User: A phenylalanine on one helix of this target, a helix-turn-helix protein, meets the third VH loop of an antibody Fv. What makes such a binder better?

Target: MFPNLKAEMARRNISIKEISNVLGVSEKTVRNYLNGRSKISWFDVIKIQNSFFPELKVGYLFDINLKDHSFNN

Starting design: VH: QVQLVQSGAEVKKPGSSVKVSCKASGGFSNADQISWVRQAPGQGLEYLGWILTVIGRTKYNEKFKGRVTITADKSTSTAYMELSSLRSEDTAVYYCARRVLDPKTLNFKLYWGQGTMVTVSS VL: DVVMTQSPLSLPVTLGQPASISCRSSQSLTGEYYPPMLYWFQQRPGQSPRRLIYKVSNRDSGVPDRFSGSGSGTDFTLKISRVEAEDVGVYYCMQALQHPYTFGQGTKLEIK

Predicted complex (target, then binder):
Amino acid sequence: MFPNLKAEMARRNISIKEISNVLGVSEKTVRNYLNGRSKISWFDVIKIQNSFFPELKVGYLFDINLKDHSFNN
Amino acid sequence: QVQLVQSGAEVKKPGSSVKVSCKASGGFSNADQISWVRQAPGQGLEYLGWILTVIGRTKYNEKFKGRVTITADKSTSTAYMELSSLRSEDTAVYYCARRVLDPKTLNFKLYWGQGTMVTVSS
Amino acid sequence: DVVMTQSPLSLPVTLGQPASISCRSSQSLTGEYYPPMLYWFQQRPGQSPRRLIYKVSNRDSGVPDRFSGSGSGTDFTLKISRVEAEDVGVYYCMQALQHPYTFGQGTKLEIK
Repeated sequence: MFPNLKAEMARRNISIKEISNVLGVSEKTVRNYLNGRSKISWFDVIKIQNSFFPELKVGYLFDINLKDHSFNN
Repeated sequence: QVQLVQSGAEVKKPGSSVKVSCKASGGFSNADQISWVRQAPGQGLEYLGWILTVIGRTKYNEKFKGRVTITADKSTSTAYMELSSLRSEDTAVYYCARRVLDPKTLNFKLYWGQGTMVTVSS
Repeated sequence: DVVMTQSPLSLPVTLGQPASISCRSSQSLTGEYYPPMLYWFQQRPGQSPRRLIYKVSNRDSGVPDRFSGSGSGTDFTLKISRVEAEDVGVYYCMQALQHPYTFGQGTKLEIK
């Protein structure tokens, strides 16, 4: 889930640990957001975007590629 | 609301270092960013860099390559900017600015310190 | 570095009259995946800077509605519909699309 976010994290070498520290949650919780097991709040979306990607649109970062998501079904 | 308090004015000799502090009232939140900006007398604003205070990730203006270091101490809610190898052209007021997400409104607020005059003279 | 060029550098205005400040960037601040990261700051005499406008046209909290921002691409404008005495100071535009973030030279607004 969130392929653009994962790509930008990789490009900038931003770890799940860094995301978890900014959100104040466990790394497992962050992994669950990224794999779609847990819903991410709008507040947490804004924290991630503001902290790591202030120049990128939220809609780009958290775009769900339905084709990739459908492959997982 | 008291937001940011910076350390007092400093007079320095060329070749020395200065470290300016910026204390955030109410502590750092997880997503706080502190930026540093300077203003030479009678001149415009110049960006130095920023820090994400909780995780320590930084970004610097490469003009100051190797001379500027920005740090934060979460336990004291204080950010620091250190400038080394001082020159007379580094004489300026140094400002910190804090970007904070207001969870109530979901808007980002920007707060400024009062500024710290650093004078570099022989 | 992205160069930000303001005009005019000195702006004497009669109280109650409109004022307009231009800011031009050396490259486009507009892109498909990037919002325009163009900001306006006010610095009153003897004070720290204060953000007025973020992302081209959004007024910061507590900024009077006589201040407005507009523009796209490389050309941006700050307007004051009716200048008041408290508006005296220096105005800066800033881009935050590319590192390092860069400011314009400043526009000194004064009452004539």

Advisor: Every structure and effect on binding here comes from computation, not experiment. Numbering runs sequentially along each chain. Binder residues carry VH or VL; the rest are the target's.

User: What comes of changing VH phenylalanine 108 to glutamine and VL methionine 37 to arginine?

Advisor: The phenylalanine rests on Ile46 and Asn50, the methionine on Pro54 and Glu55. The variant scores below the start. Its placement is uncertain, but losing two nonpolar side chains may be the cost.

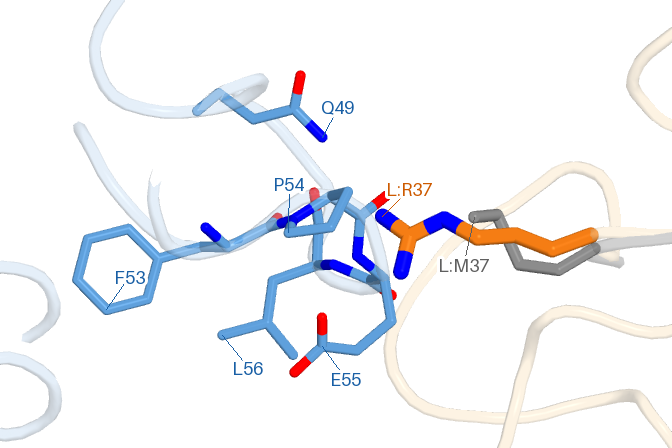
VL methionine 37 to arginine, overlaid on the earlier pose near Pro54 and Glu55, with old side chain gray, new orange and target blue. Dashes in these pictures mark polar contacts in a single prediction; a bond that most other predictions lack is treated as absent in the text.

User: And VH proline 103 to phenylalanine with VL leucine 97 to histidine?

Advisor: The proline lies against Phe43, while the leucine grazes Glu55. The predicted effect is negative, with no reliable structure to explain it.

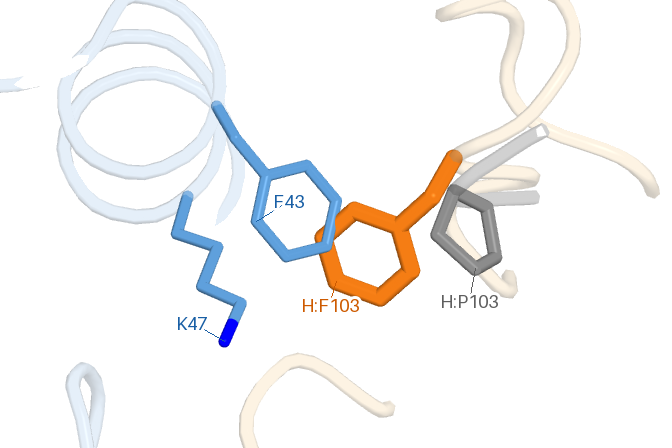
VH proline 103 to phenylalanine, overlaid on the earlier pose near Phe43.

User: VH leucine 52 to isoleucine and VH phenylalanine 108 to tyrosine?

Advisor: The leucine touches Ser51 and Phe52, the phenylalanine Ile46 and Asn50. This step scores about level with the start. Both replacements keep those contacts, and the tyrosine hydrogen-bonds to Asn50 without evident net benefit.

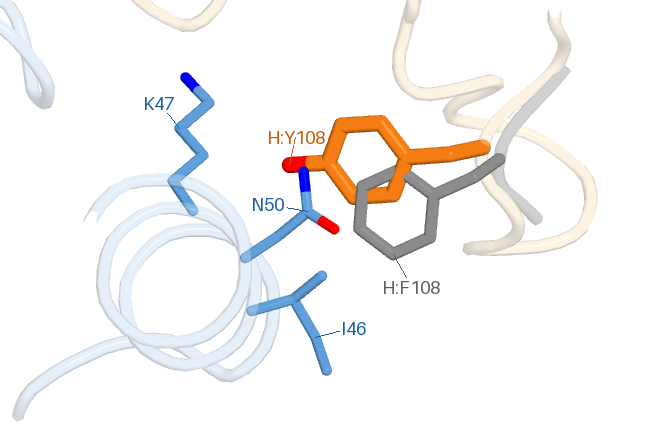
VH phenylalanine 108 to tyrosine, beside Ile46 and Asn50.

User: What about VH alanine 31 to tyrosine and VH leucine 52 to tryptophan?

Advisor: The alanine meets Lys47, the leucine Ser51 and Phe52. The pair is computed to be unfavorable. No dependable pose emerges, though two large rings might crowd the helix.

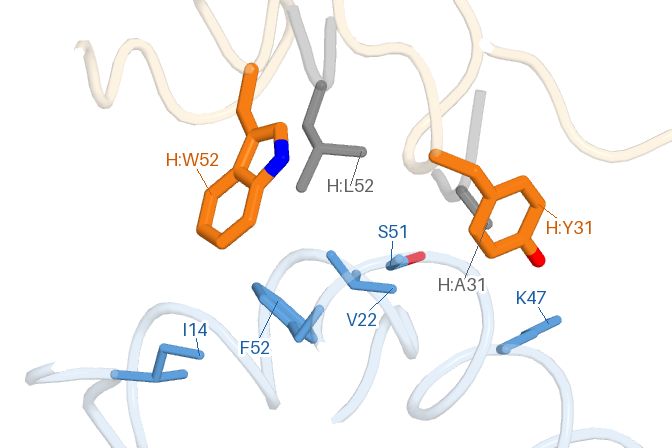
VH alanine 31 to tyrosine and VH leucine 52 to tryptophan, near Lys47, Ser51 and Phe52.

User: VH phenylalanine 108 to tyrosine with VL proline 35 to glutamate?

Advisor: The phenylalanine sits on Ile46 and Asn50; the proline only brushes Glu55, Leu56 and Lys57. This variant is predicted to bind far better and becomes the best design so far. VH Tyr108 hydrogen-bonds to Asn50, while VL Glu35 lies against Glu55 and Lys57 and forms a backbone-to-backbone hydrogen bond with Glu55. Since the tyrosine brings no gain in its earlier pairing, the glutamate probably matters more, perhaps by supplying the backbone NH that proline lacks.

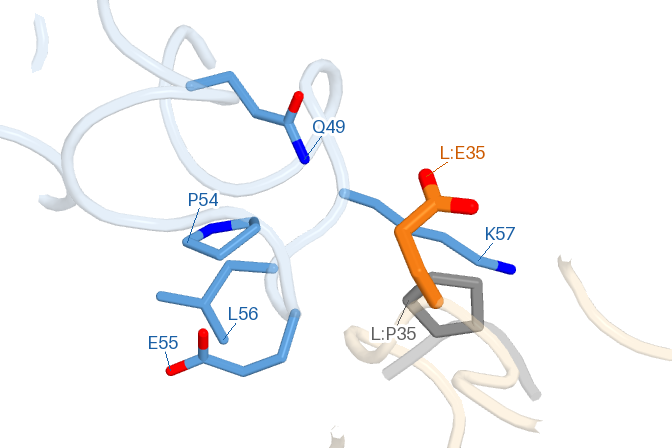
VL proline 35 to glutamate, beside Glu55 and Lys57.

User: VH alanine 31 to threonine and VH leucine 106 to proline?

Advisor: The alanine now skims Val22, Lys47 and Ser51, and the leucine touches Phe43. The predicted effect is positive, so both changes stay. VH Thr31 presses on Lys47, VH Pro106 meets Ile46, and VH Asn30 regains a hydrogen bond to the Asn21 backbone. Fuller packing or a stiffer loop could be responsible.

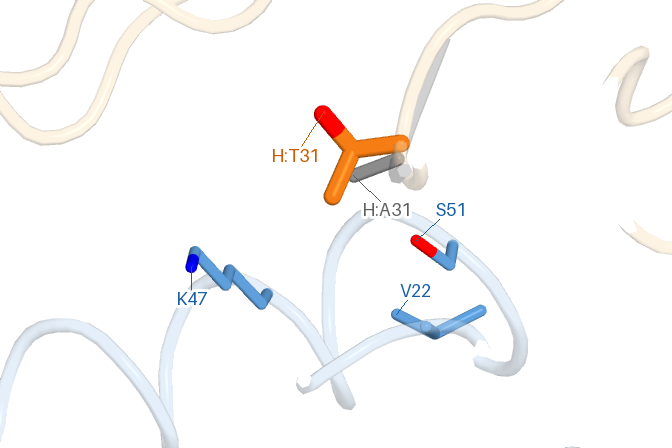
VH alanine 31 to threonine, near Val22, Lys47 and Ser51.

User: How do VH asparagine 30 to phenylalanine and VH arginine 57 to histidine fare?

Advisor: The asparagine bonds to the Asn21 backbone; the arginine bonds to the Arg12 and Asn13 backbones and forms a salt bridge with Glu18. The result scores far below the best design so far. VH Phe30 merely touches Asn21, and VH His57 hydrogen-bonds to Glu18. Losing the backbone bonds and charge pair is the likely cause.

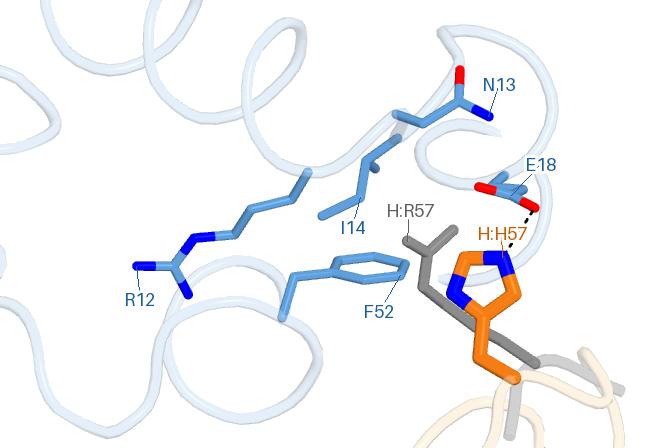
VH arginine 57 to histidine, near Arg12, Asn13 and Glu18.

User: VH leucine 52 to isoleucine with VH leucine 101 to phenylalanine?

Advisor: The first contacts Ser51 and Phe52, the second Phe43, Ile46, Lys47 and Asn50. This is a better predicted binder, and both changes carry forward. VH Ile52 keeps Ser51, VH Phe101 covers Phe43, Ile46 and Lys47, and VH Val54 gains Asn21 and Val22. A ring plausibly suits the nonpolar patch around Phe43, though neither change is tested alone.

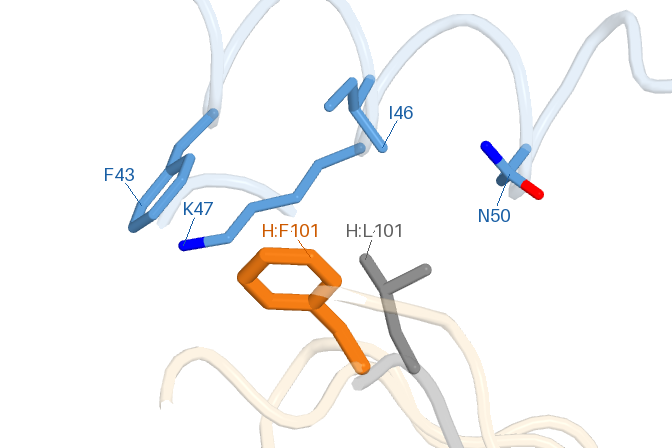
VH leucine 101 to phenylalanine, beside Phe43, Ile46 and Lys47.

User: VH arginine 99 to phenylalanine and VL glutamate 35 to histidine?

Advisor: The arginine hydrogen-bonds to Asn50's side chain and backbone; the glutamate lies along Glu55 and Lys57. The step is computed to be strongly unfavorable. Its pose is unresolved, but phenylalanine cannot make the arginine's bonds, which may contribute.

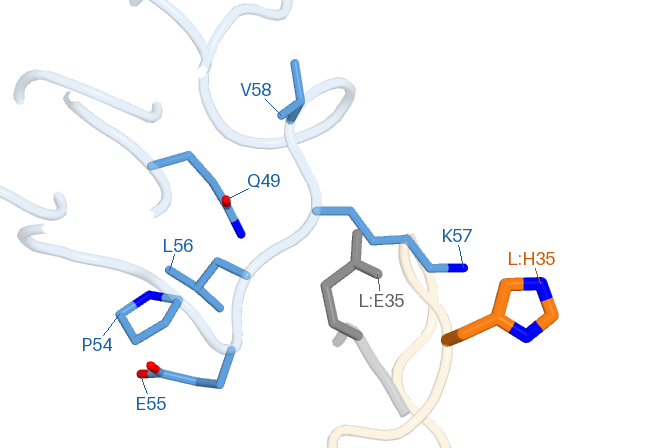
VL glutamate 35 to histidine, overlaid on the earlier pose near Glu55 and Lys57.

User: And VH proline 103 to valine with VL tyrosine 33 to asparagine?

Advisor: The proline now only grazes Phe43; the tyrosine touches Tyr60 and pairs backbones with Lys57. Predicted binding is essentially unchanged, and neither change is kept. VH Val103 meets Phe43, and VL Asn33 preserves both contacts, suggesting the ring is dispensable.

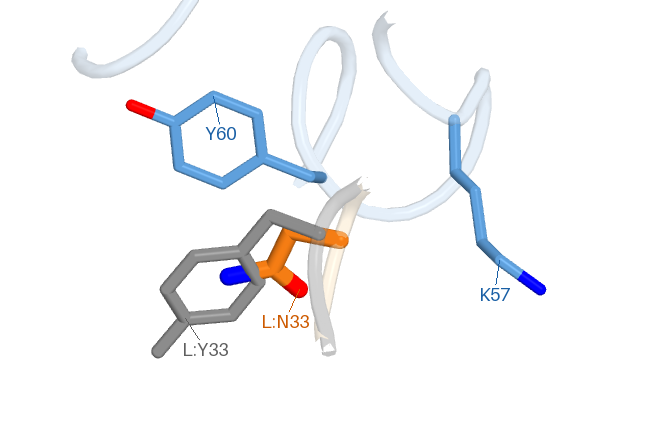
VL tyrosine 33 to asparagine, beside Lys57 and Tyr60.

User: VH isoleucine 52 to methionine and VH isoleucine 55 to phenylalanine?

Advisor: The first touches Ser51; the second nestles among Glu18, Asn21, Val22 and Phe52. This is a far poorer predicted binder. VH Met52 shifts to Phe52, VH Phe55 keeps only Asn21 and Val22, and VH Arg99 loses a bond to Asn50. The new shapes may push the binder out of position.

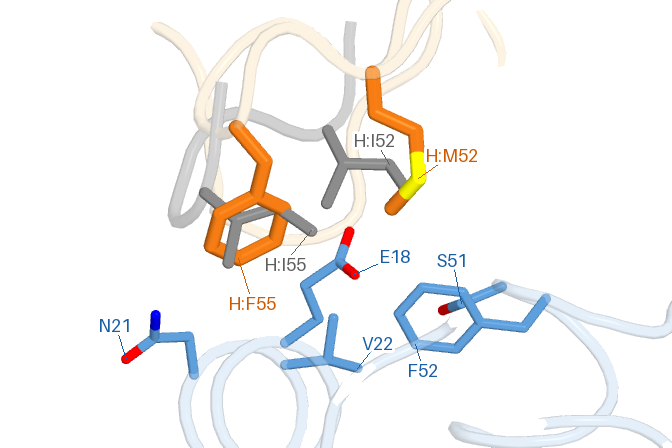
VH isoleucine 52 to methionine and VH isoleucine 55 to phenylalanine, near Asn21, Val22 and Phe52.

User: What of VH valine 54 to histidine and VL lysine 55 to serine?

Advisor: The valine rests on Asn21 and Val22; the lysine just reaches Gln49 and Pro54. The variant is predicted to bind worse. VH His54 bonds to the Asn21 backbone but leaves Val22, and VL Ser55 makes no lasting contact. Lost packing may outweigh the new bond.

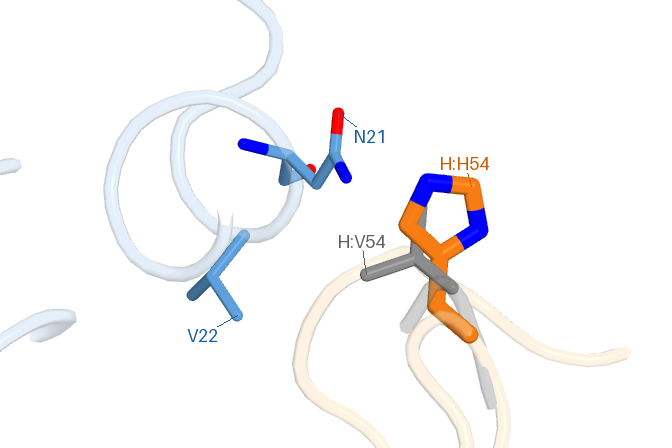
VH valine 54 to histidine, beside Asn21 and Val22.

User: VH arginine 57 to serine and VH phenylalanine 101 to tryptophan?

Advisor: The arginine holds Glu18 and the Asn13 backbone; the phenylalanine covers Phe43, Ile46 and Lys47. The predicted effect is negative. VH Trp101 keeps the same partners while VH Ser57 scarcely reaches Glu18, so the missing arginine is the likelier cause.

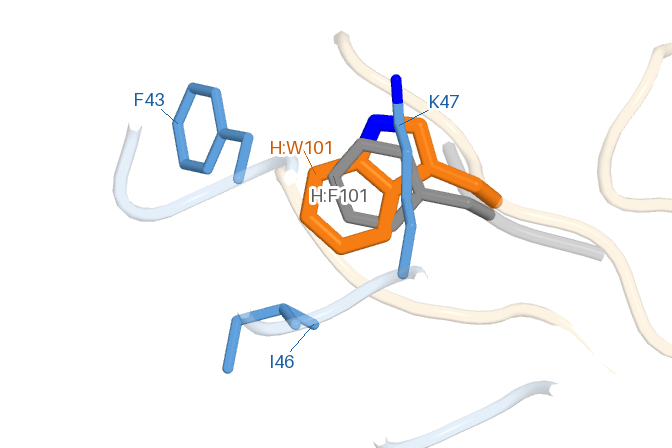
VH phenylalanine 101 to tryptophan, beside Phe43, Ile46 and Lys47.

User: VH isoleucine 55 to asparagine with VL glutamate 35 to aspartate?

Advisor: The isoleucine contacts Glu18, Asn21, Val22 and Phe52, the glutamate Glu55 and Lys57. This scores far below the best design so far. VL Asp35 keeps the backbone bond and gains a salt bridge with Lys57, but VH Asn55 makes only glancing contact. Lost hydrophobic packing probably dominates.

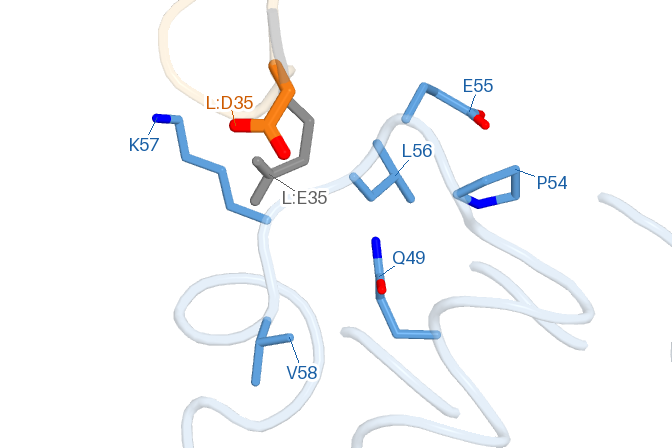
VL glutamate 35 to aspartate, beside Glu55 and Lys57.

User: VH arginine 99 to lysine and VH proline 106 to leucine?

Advisor: The arginine bonds to Asn50, and the proline touches Phe43. The variant scores about the same and is not adopted. VH Lys99 preserves the hydrogen bonds. VH Leu106 covers Phe43 and Ile46 as VH Phe101 loses them, possibly an even trade.

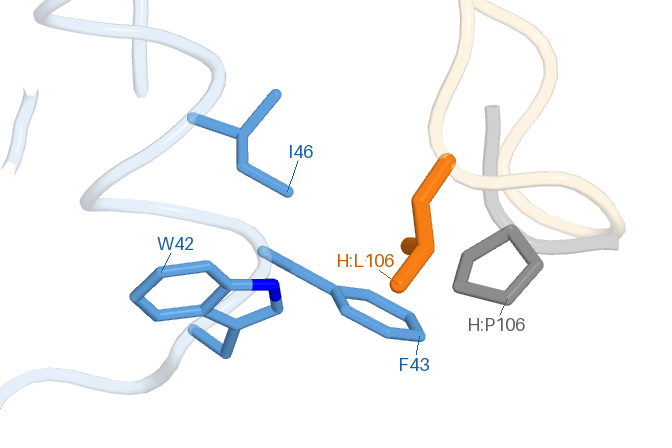
VH proline 106 to leucine, near Phe43 and Ile46.

User: And VH tyrosine 108 to threonine with VL methionine 37 to lysine?

Advisor: The tyrosine lies on Ile46 and Asn50, the methionine on Pro54 and Glu55. This variant is predicted to bind far worse. VL Lys37 adds a bond to the Pro54 backbone, but VH Thr108 hardly reaches Asn50 and VH Arg99 loses a bond there. The ring may help seat its neighbors.

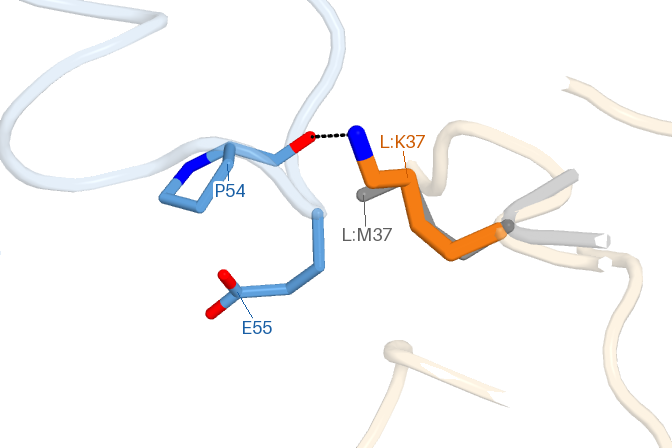
VL methionine 37 to lysine, beside Pro54 and Glu55.

User: Which design is best overall?

Advisor: The one combining VH Thr31, VH Ile52, VH Phe101, VH Pro106, VH Tyr108 and VL Glu35. It scores far above the start, with a confidently predicted interface.

Final design: VH: QVQLVQSGAEVKKPGSSVKVSCKASGGFSNTDQISWVRQAPGQGLEYLGWIITVIGRTKYNEKFKGRVTITADKSTSTAYMELSSLRSEDTAVYYCARRVFDPKTPNYKLYWGQGTMVTVSS VL: DVVMTQSPLSLPVTLGQPASISCRSSQSLTGEYYEPMLYWFQQRPGQSPRRLIYKVSNRDSGVPDRFSGSGSGTDFTLKISRVEAEDVGVYYCMQALQHPYTFGQGTKLEIK

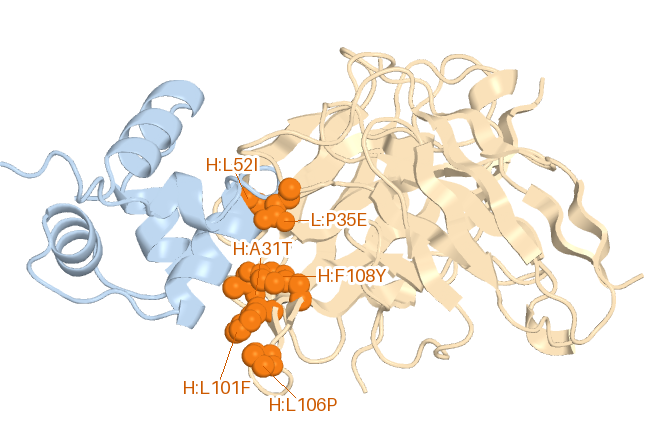
The final complex, target pale blue and binder pale orange, with changed side chains as orange spheres.

User: So what does this target want from a binder?

Advisor: The predictions favor a compact hydrophobic side chain at VH 55 against Val22 and Phe52, and arginine at VH 57 for Glu18. Asn50 suits a long hydrogen-bond donor at VH 99, arginine or lysine, with an aromatic ring at VH 108. Phe43 and Ile46 take nonpolar cover from VH 101 and VH 106. The loop holding Glu55 and Lys57 suits backbone pairing with VL 33 and VL 35, with glutamate favored at the latter.

Because the changes come in pairs, the cautions are inferences: avoid shortening VH 57, making VH 55 polar or bulky, or removing the VH 108 ring while putting a positive charge at VL 37. In these predictions, a new polar bond does not rescue a design that loses packing elsewhere.